Engineer: The target is a C-type lectin domain-containing protein, with this sequence: MVSGRKYCQNYLIKRQNRRVSNWEDAKFQCERKGMSLVKIDNMEEDAFLRSFLERENPGFNADGWFIGGKYSNGRWTWSDGSPMVYQNFPGSNRFNARAQEVTNYAFIMKRGYQWGYVSPFGTQRMGYICESTRC

The starting design is a 92-residue minibinder: PKSVTYRASRAGYRPDRSPDERRAYPAFLAIAARAADAVAGEFEEVEVDASSPSAVRFLLRRDGRWLRVRLDPDRGPTLDEVVAEIRRLARR

Predicted structure:
């Protein structure tokens, strides 16, 4: 059910003058607030976040925002362990790293608002998006 | 080090807004974001809370204290007016 009164999805969108250094730090920051890195389950949720990001972050000086997606053991999963059924990676969404020696993490790209991925050793500047289902 | 945070909700749009008011709200949120950028150096933390259907609020921390500034997007304040109000209230 997707009425305006029924959805208790609240988001905290962190824009910083300083980048979060990695995805695990972003996850921790969300958790210390009683939230989780955002899980984007469908196109409507994705479109809402894009619409907000386009309008509320004109001065954002980073590559994008970490979301709760993690690639390991040949698959993308959300932080709660569920499979990443809805995805917004550009192109075929192929990830050609064999047997993943290195985990990859999803983020919303500032340019175009599709999803990218980054290794734990990247130096990219990132914000992050937390969510809570509590009203 | 400064931090800027936004809060949003999918339930956050006011259901009683007219089509004209709904068109104006995104522009006001952009003004609020620019105001946050303009004052960010004056505060340790800046939070823009756009999750309420009735107001946009700034939560600003300086010297261990939180300043709360409530703005009505329907009044249509300019960027300069928003910044001036934040600074006026920050003077205590």
């Amino acid at each position: 059910m997707v009425s305006g009164r029924k959805y208790c999805q609240n988001y905290l969108i962190k824009r910083q003058n300083r980048r979060v250094s990695n995805w695990e730090d972003a996850k921790f920051q969300c958790e210390r607030k009683g939230m989780s890195l955002v899980k984007i389950d469908n196109m409507e949720e994705d479109a809402f976040l894009r619409s907000f990001l386009e309008r509320e972050n004109p001065g954002f000086n980073a590559d994008g925002w970490f979301i709760g997606g993690k690639y390991s053991n040949g698959r993308w999963t959300w932080s709660d362990g569920s499979p990443m059924v809805y995805q917004n990676f550009p192109g075929s969404n192929r990830f050609n790293a064999r047997a993943q020696e290195v985990t990859n993490y999803a983020f919303i790209m500032k340019r175009g608002y599709q999803w990218g991925y980054v290794s734990p050793f990247g130096t990219q500047r990132m914000g992050y998006i937390c969510e809570s289902t509590r009203c | 080090p400064k931090s800027v945070t936004y809060r949003a909700s999918r339930a956050g749009y006011r259901p009683d807004r007219s089509p004209d008011e709904r068109r104006a709200y995104p522009a006001f949120l952009a003004i609020a974001a620019r105001a946050a950028d303009a004052v960010a150096g004056e505060f340790e933390e800046v939070e823009v809370d756009a999750s309420s259907p009735s107001a946009v609020r700034f939560l600003l921390r300086r010297d261990g204290r939180w300043l709360r500034v409530r703005l009505d997007p329907d009044r249509g304040p300019t960027l300069d007016e928003v910044v001036a109000e934040i600074r006026r209230l920050a003077r205590r």

Where do they meet?

Analyst: The structures and all effects on binding are computed estimates, untested by experiment. The binder's first strand pairs with a target strand, with binder V4, Y6 and A8 making backbone hydrogen bonds to target R15, I13 and Y11. In the following loop, binder R10 and Y13 lie against target F48. The binder's first helix reaches target R55, E56 and P58.

Engineer: Are V4I, Y6D and R7V together tolerated without loss of affinity?

Analyst: No, predicted affinity falls, and this candidate has no reliable bound arrangement. All three sit in the binder's first strand, where Y6 rests against target R15, F52 and E56. Trading its ring for a short, charged side chain may be the cost, but the substitutions are not separated.

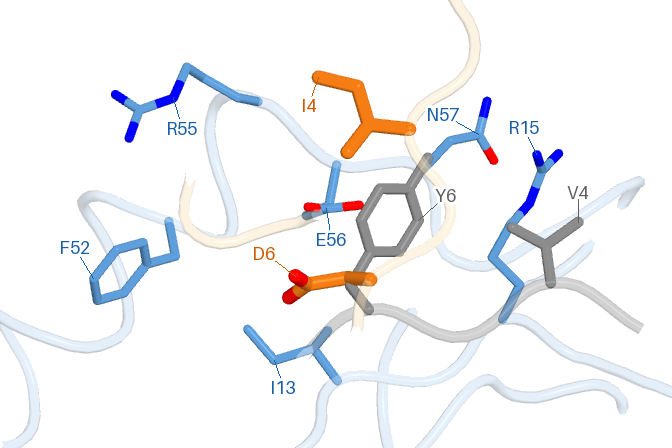
Y6D and V4I near target I13, R15, F52 and E56, with old side chains gray, new ones orange and target residues blue. Only one of the repeated predictions is pictured each time, with dashes for its possible hydrogen bonds; some don't hold up in repeat predictions, and the text doesn't count them.

Engineer: Explain briefly how Y13L, P26L and A30R change binding.

Analyst: They boost predicted binding, and this becomes the working design. In the binder's loop, L13 keeps the contact with target F48 and adds target Y7. In its helix, position 26 moves from target R55 to F48, and R30 forms a salt bridge with target E54. Better nonpolar cover for F48 and the charge pair could both contribute.

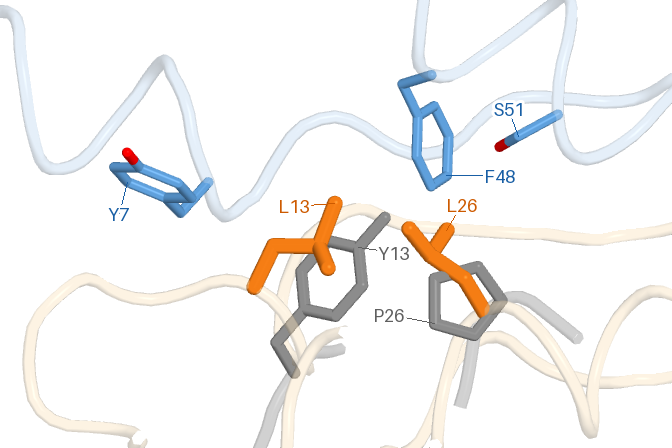
Y13L and P26L near target Y7, F48 and S51, with the old binder laid onto the new pose.

Engineer: Is it true that K2F, L13W and D37A would leave binding unaffected?

Analyst: No, predicted binding drops sharply, with no dependable placement on the target. Beforehand, binder K2 has a backbone hydrogen bond to target N17, binder L13 touches target Y7 and F48, and binder D37 pairs with target R55. Alanine cannot keep that salt bridge and tryptophan may crowd the loop, though neither can be singled out.

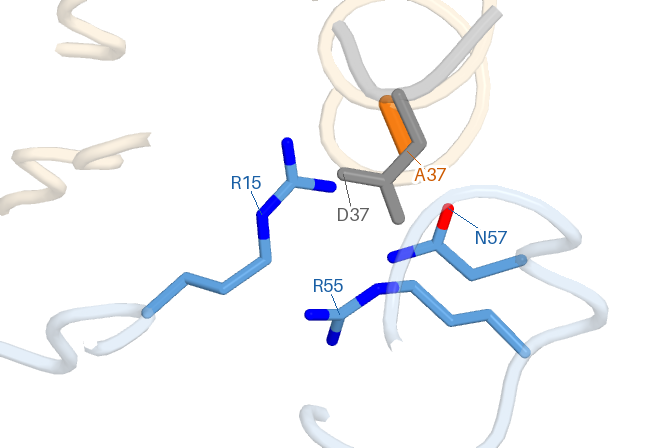
D37A near target R15, R55 and N57, with the candidate laid onto the earlier design's pose.

Engineer: Is L26Y tolerated?

Analyst: No, much of the predicted affinity is lost, and the complex becomes uncertain. Binder L26 sits against target F48, where a longer, rigid ring with a hydroxyl probably fits less well than leucine.

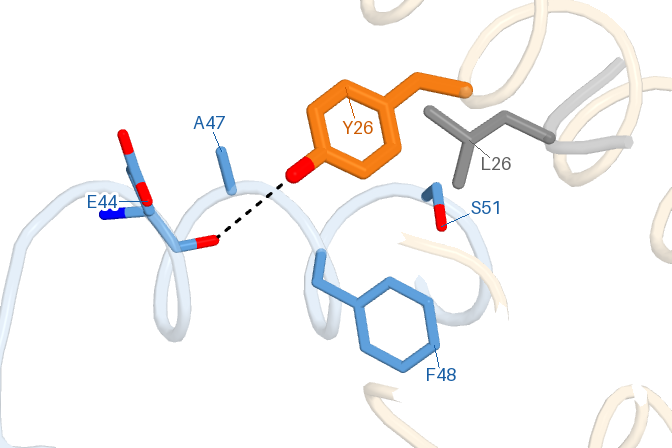
L26Y beside target E44, A47, F48 and S51.

Engineer: How does L13F change binding?

Analyst: It severely erodes modelled binding, leaving no trustworthy arrangement. Leucine in this binder loop touches target Y7 and F48. Phenylalanine is also nonpolar, so shape is the likelier problem, although the starting design does dock with tyrosine here among different neighbours.

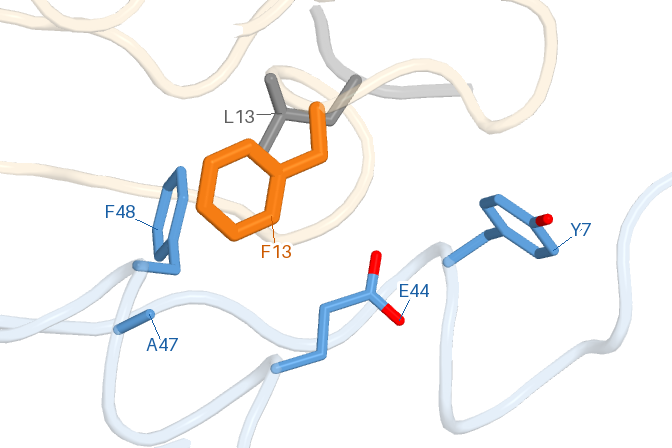
L13F beside target Y7, E44, A47 and F48.

Engineer: Would V4Q leave binding unaffected?

Analyst: No, binding is predicted to rise, and Q4 joins the working design. Both residues make the same backbone hydrogen bond from the binder's strand to target R15, while binder P1 and K2 lose their bonds to target N17. These contacts do not explain the gain.

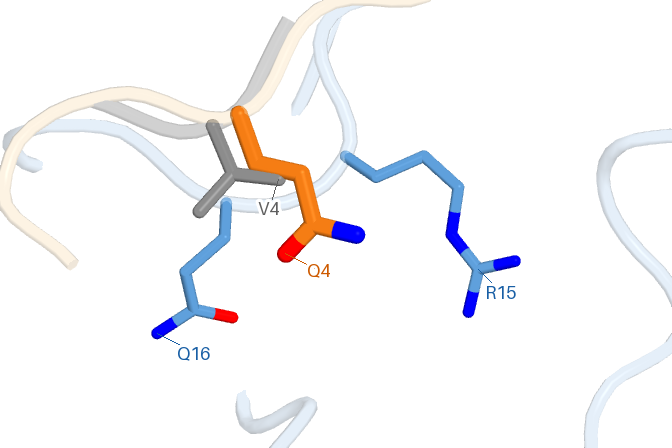
V4Q beside target R15 and Q16.

Engineer: Can the design take Q4I, Y6D and P15S without losing affinity?

Analyst: No, computed affinity falls steeply, and the binder finds no convincing position. In the working design, Q4 and Y6 pair with the backbone of target R15 and I13, while binder P15 leans on target Y7. Aspartate generally suits strands poorly, and serine could loosen the loop, but their shares are unknown.

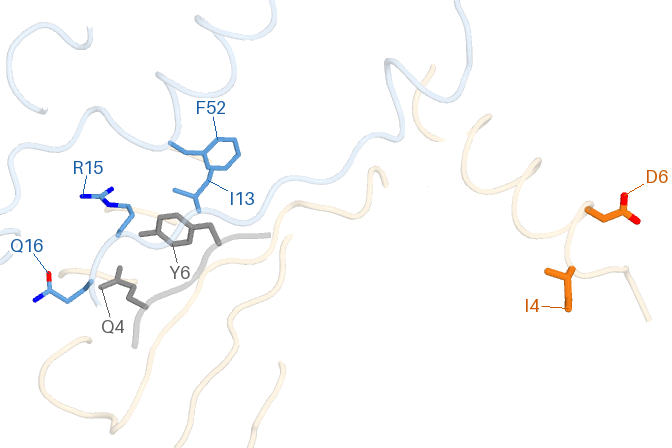
Q4I and Y6D near target I13, R15, Q16 and F52, with the candidate laid onto the earlier design's pose.

Engineer: What does L26N do to binding?

Analyst: It greatly weakens predicted binding, and no clear docking remains. Asparagine is close to leucine in size but polar, which suggests that this binder helix position needs a nonpolar surface against target F48.

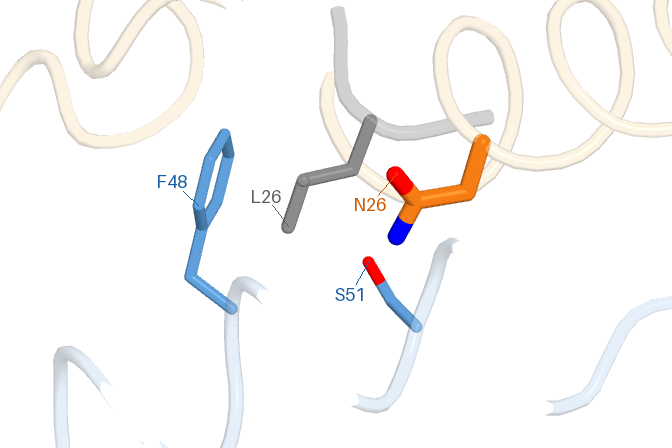
L26N beside target F48 and S51.

Engineer: Is it true that Y6F, L29Y and A33D would make no difference?

Analyst: No, binding is expected to drop. Binder position 6 keeps its backbone bond but shifts its packing from target R15 to F52. In the binder's helix, Y29 touches target F52 but loses leucine's contact with target F48, while D33 gains a salt bridge to target R15. That new pair apparently cannot offset the other changes.

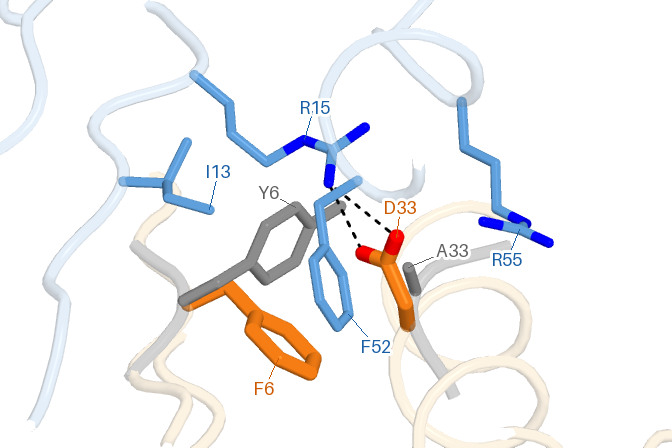
Y6F and A33D near target I13, R15, F52 and R55.

Engineer: Is R10F tolerated without loss of affinity?

Analyst: No, the predicted loss is large, and the bound structure is unresolved. Binder R10 stretches from the loop along target Y7, Y11, E45 and F48, hydrogen bonding to Y11 and the backbone of target K6. Phenylalanine's side chain cannot make such bonds, so the site may need polarity or flexibility despite its aromatic lining.

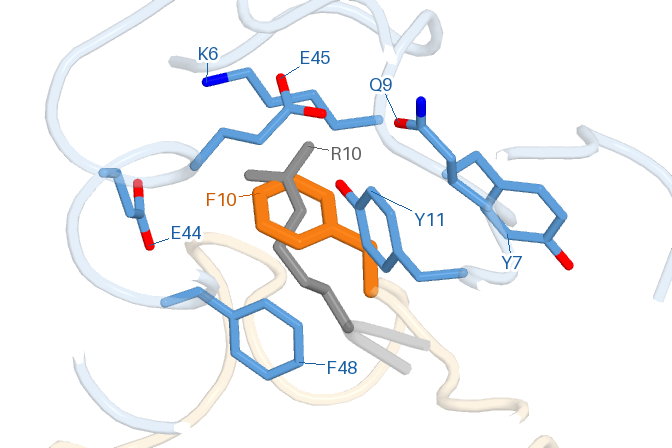
R10F among target K6, Y7, Y11, E45 and F48.

Engineer: How do R10K, L13F and L26P change binding?

Analyst: They erode it heavily in the prediction, with no credible complex. All three binder positions touch target F48 beforehand. L13F is already damaging alone and might suffice, so this says little about lysine or the return to proline.

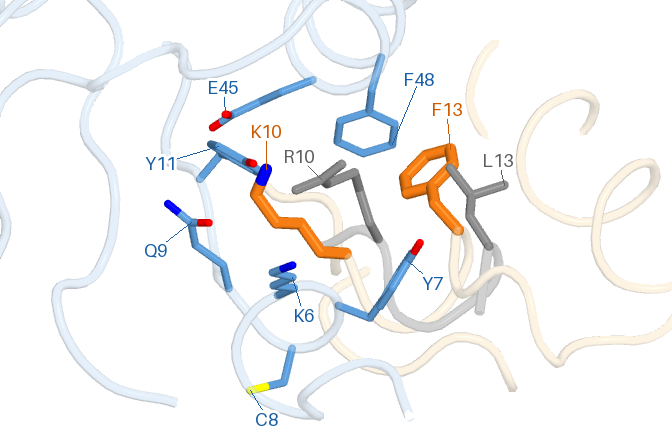
R10K and L13F near target Y7, Y11, E45 and F48, with the candidate laid onto the earlier design's pose.

Engineer: Would A8I leave binding as it is?

Analyst: No, predicted binding rises greatly, and I8 enters the working design. Alanine in the binder's strand touches target F48 and F52. Isoleucine keeps those contacts and the backbone bond to target Y11, and also packs against target Y11 and I13. It probably fills a nonpolar hollow between the target's strand and helix, and its branched shape suits a strand.

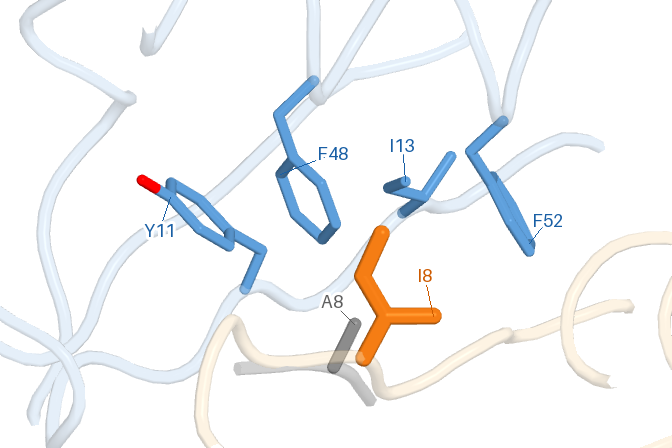
A8I among target Y11, I13, F48 and F52.

Engineer: Are Q4V, Y6F and R10N tolerated?

Analyst: Yes, with predicted affinity about unchanged, so the working design stays. Binder V4 and F6 preserve the strand pairing. Binder N10 gives up arginine's contact with target Y11 but hydrogen bonds to the backbone of target K6, C8 and Q9. A small polar residue thus seems to offer another way to hold this loop.

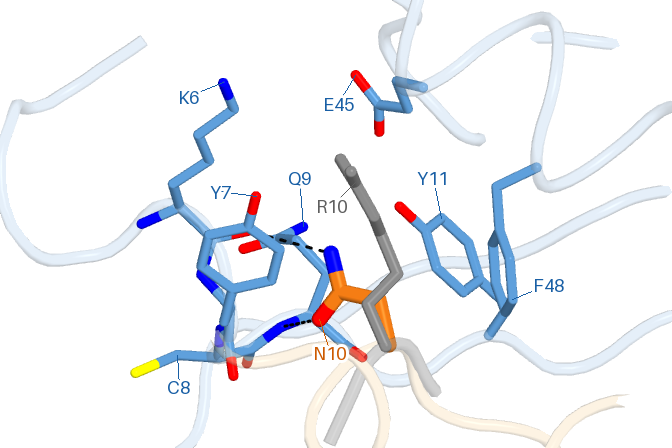
R10N among target K6, Y7, C8, Q9, Y11 and F48.

Engineer: How do S3E, I8V and R30Q change binding?

Analyst: They leave modelled binding essentially as is, and are not carried forward. Binder E3 replaces a hydrogen bond to target K14 with salt bridges to target K14 and R18. Binder V8 keeps target F48 and F52 but no longer packs against Y11 and I13. Binder Q30 bonds to target S51 and R55, where arginine reaches the backbone of S51 and E54. Gains and losses may cancel.

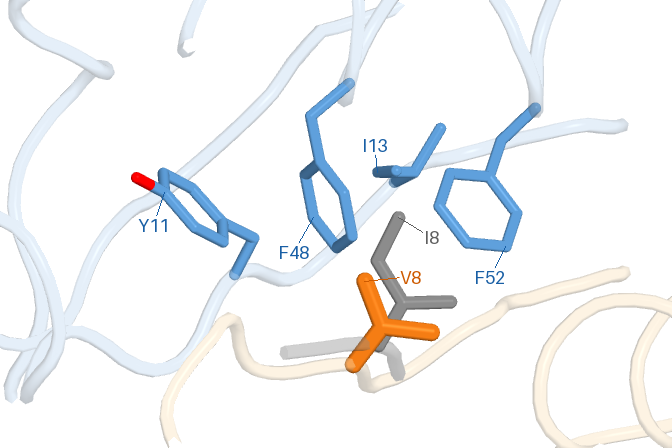
I8V among target Y11, I13, F48 and F52.

Engineer: Is it true that P1S, T5F and I8F would leave binding unaffected?

Analyst: No, computed binding drops a long way. Binder position 1 has little contact either way, and binder F5 loses threonine's hydrogen bond to target K14. Binder F8 keeps isoleucine's partners and adds target L49, yet binder R30 loses its bonds to the target's backbone. The ring may wedge the surfaces apart, though its effect is not isolated.

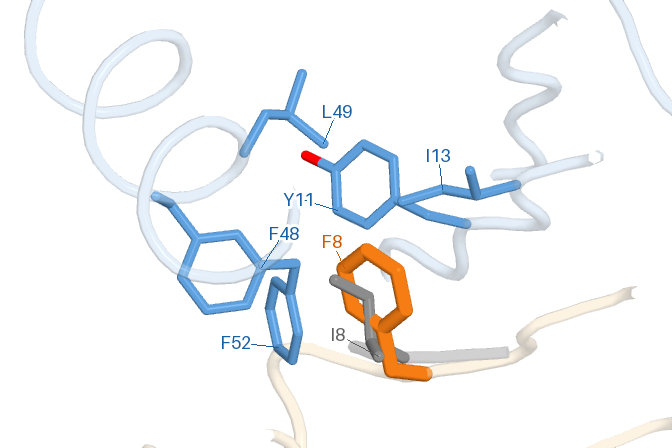
I8F among target Y11, I13, F48, L49 and F52.

Engineer: Does affinity hold with L29R?

Analyst: No, it is predicted to fall sharply. Arginine in the binder's helix leaves target F48 for F52 and a salt bridge with target E56. Binder L26 also loses F48, and binder R30 loses its bonds to target S51 and E54. The charge pair seems a poor trade for nonpolar packing.

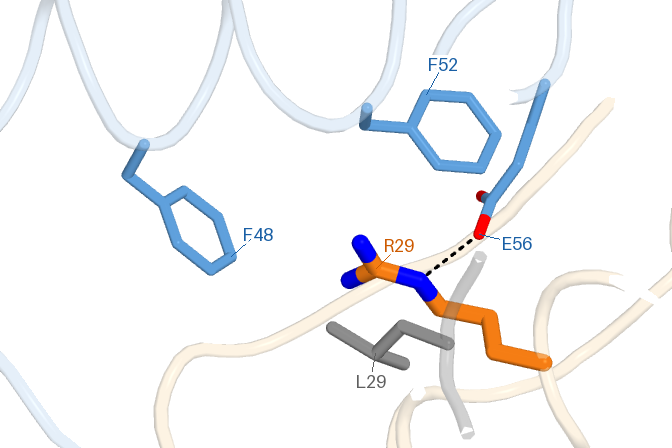
L29R beside target F48, F52 and E56.

Engineer: Explain how Q4I, Y6D and E42D change binding.

Analyst: They weaken predicted binding. Binder I4 adds contact with target Q16, and binder position 42 has no lasting target contact in either form. Binder D6 keeps its backbone bond to target I13, still touches target F52 and forms a salt bridge with target R15. Losing the ring is a plausible cause, but Y6D always comes with I4, so the two cannot be disentangled.

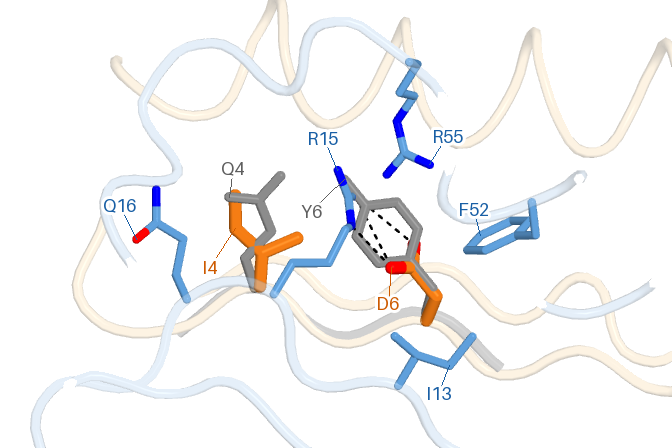
Y6D and Q4I near target I13, R15, Q16 and F52.

Engineer: Would R7P leave binding unaffected?

Analyst: No, a large drop is predicted. Either residue only grazes target Y11 and L12, but proline lacks an amide hydrogen and restricts the backbone, probably distorting the binder's strand. Consistent with a wider shift, binder T5 loses its packing against target K14, and binder L26 and L29 come away from target F48.

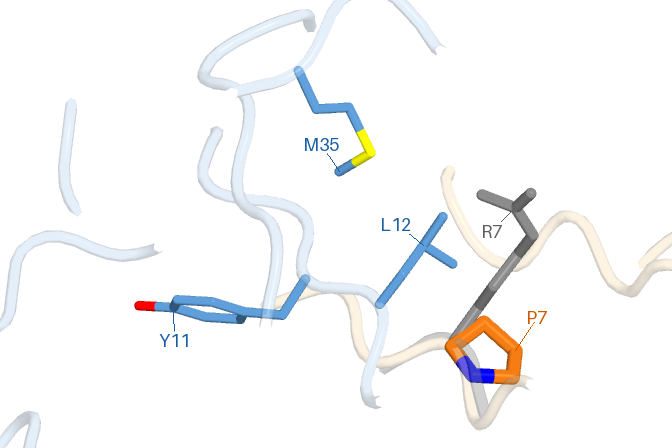
R7P beside target Y11, L12 and M35.

Engineer: Which design comes out best overall?

Analyst: The one carrying V4Q, A8I, Y13L, P26L and A30R, which has a confidently modelled interface and is predicted to bind far better than the start: PKSQTYRISRAGLRPDRSPDERRAYLAFLRIAARAADAVAGEFEEVEVDASSPSAVRFLLRRDGRWLRVRLDPDRGPTLDEVVAEIRRLARR

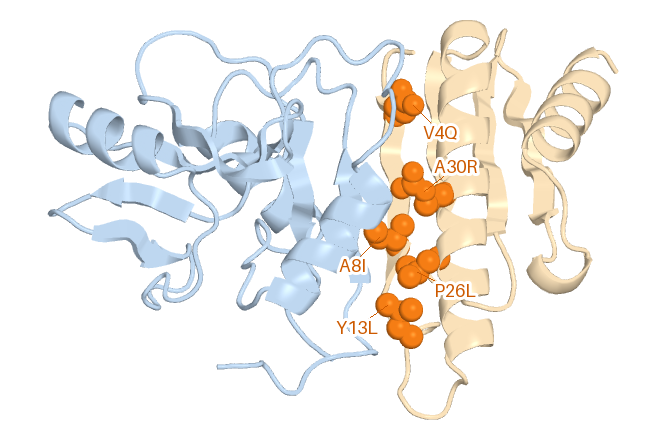
The final complex, with the target pale blue, the binder pale orange and side chains that differ from the start as orange spheres.

Engineer: What does this target want from a binder?

Analyst: The predictions favor a regular strand, with binder positions 4, 6 and 8 paired to the backbone of target R15, I13 and Y11. They prefer glutamine at 4, appear to suit an aromatic ring at 6, and strongly reward isoleucine at 8, set among target Y11, I13, F48 and F52. They also favor leucines at binder positions 13, 26 and 29 around target F48, and hydrogen-bonding side chains nearby: arginine or asparagine at binder 10, and arginine or glutamine at binder 30.

Among single substitutions in the binder, they disfavor proline at 7, phenylalanine at 10 or 13, tyrosine or asparagine at 26, and arginine at 29. Aspartate at 6 and phenylalanine at 8 also look risky, though only from combined changes. Above all, the predictions favor keeping the strand pairing and the close nonpolar fit around target F48 over trading them for a new salt bridge.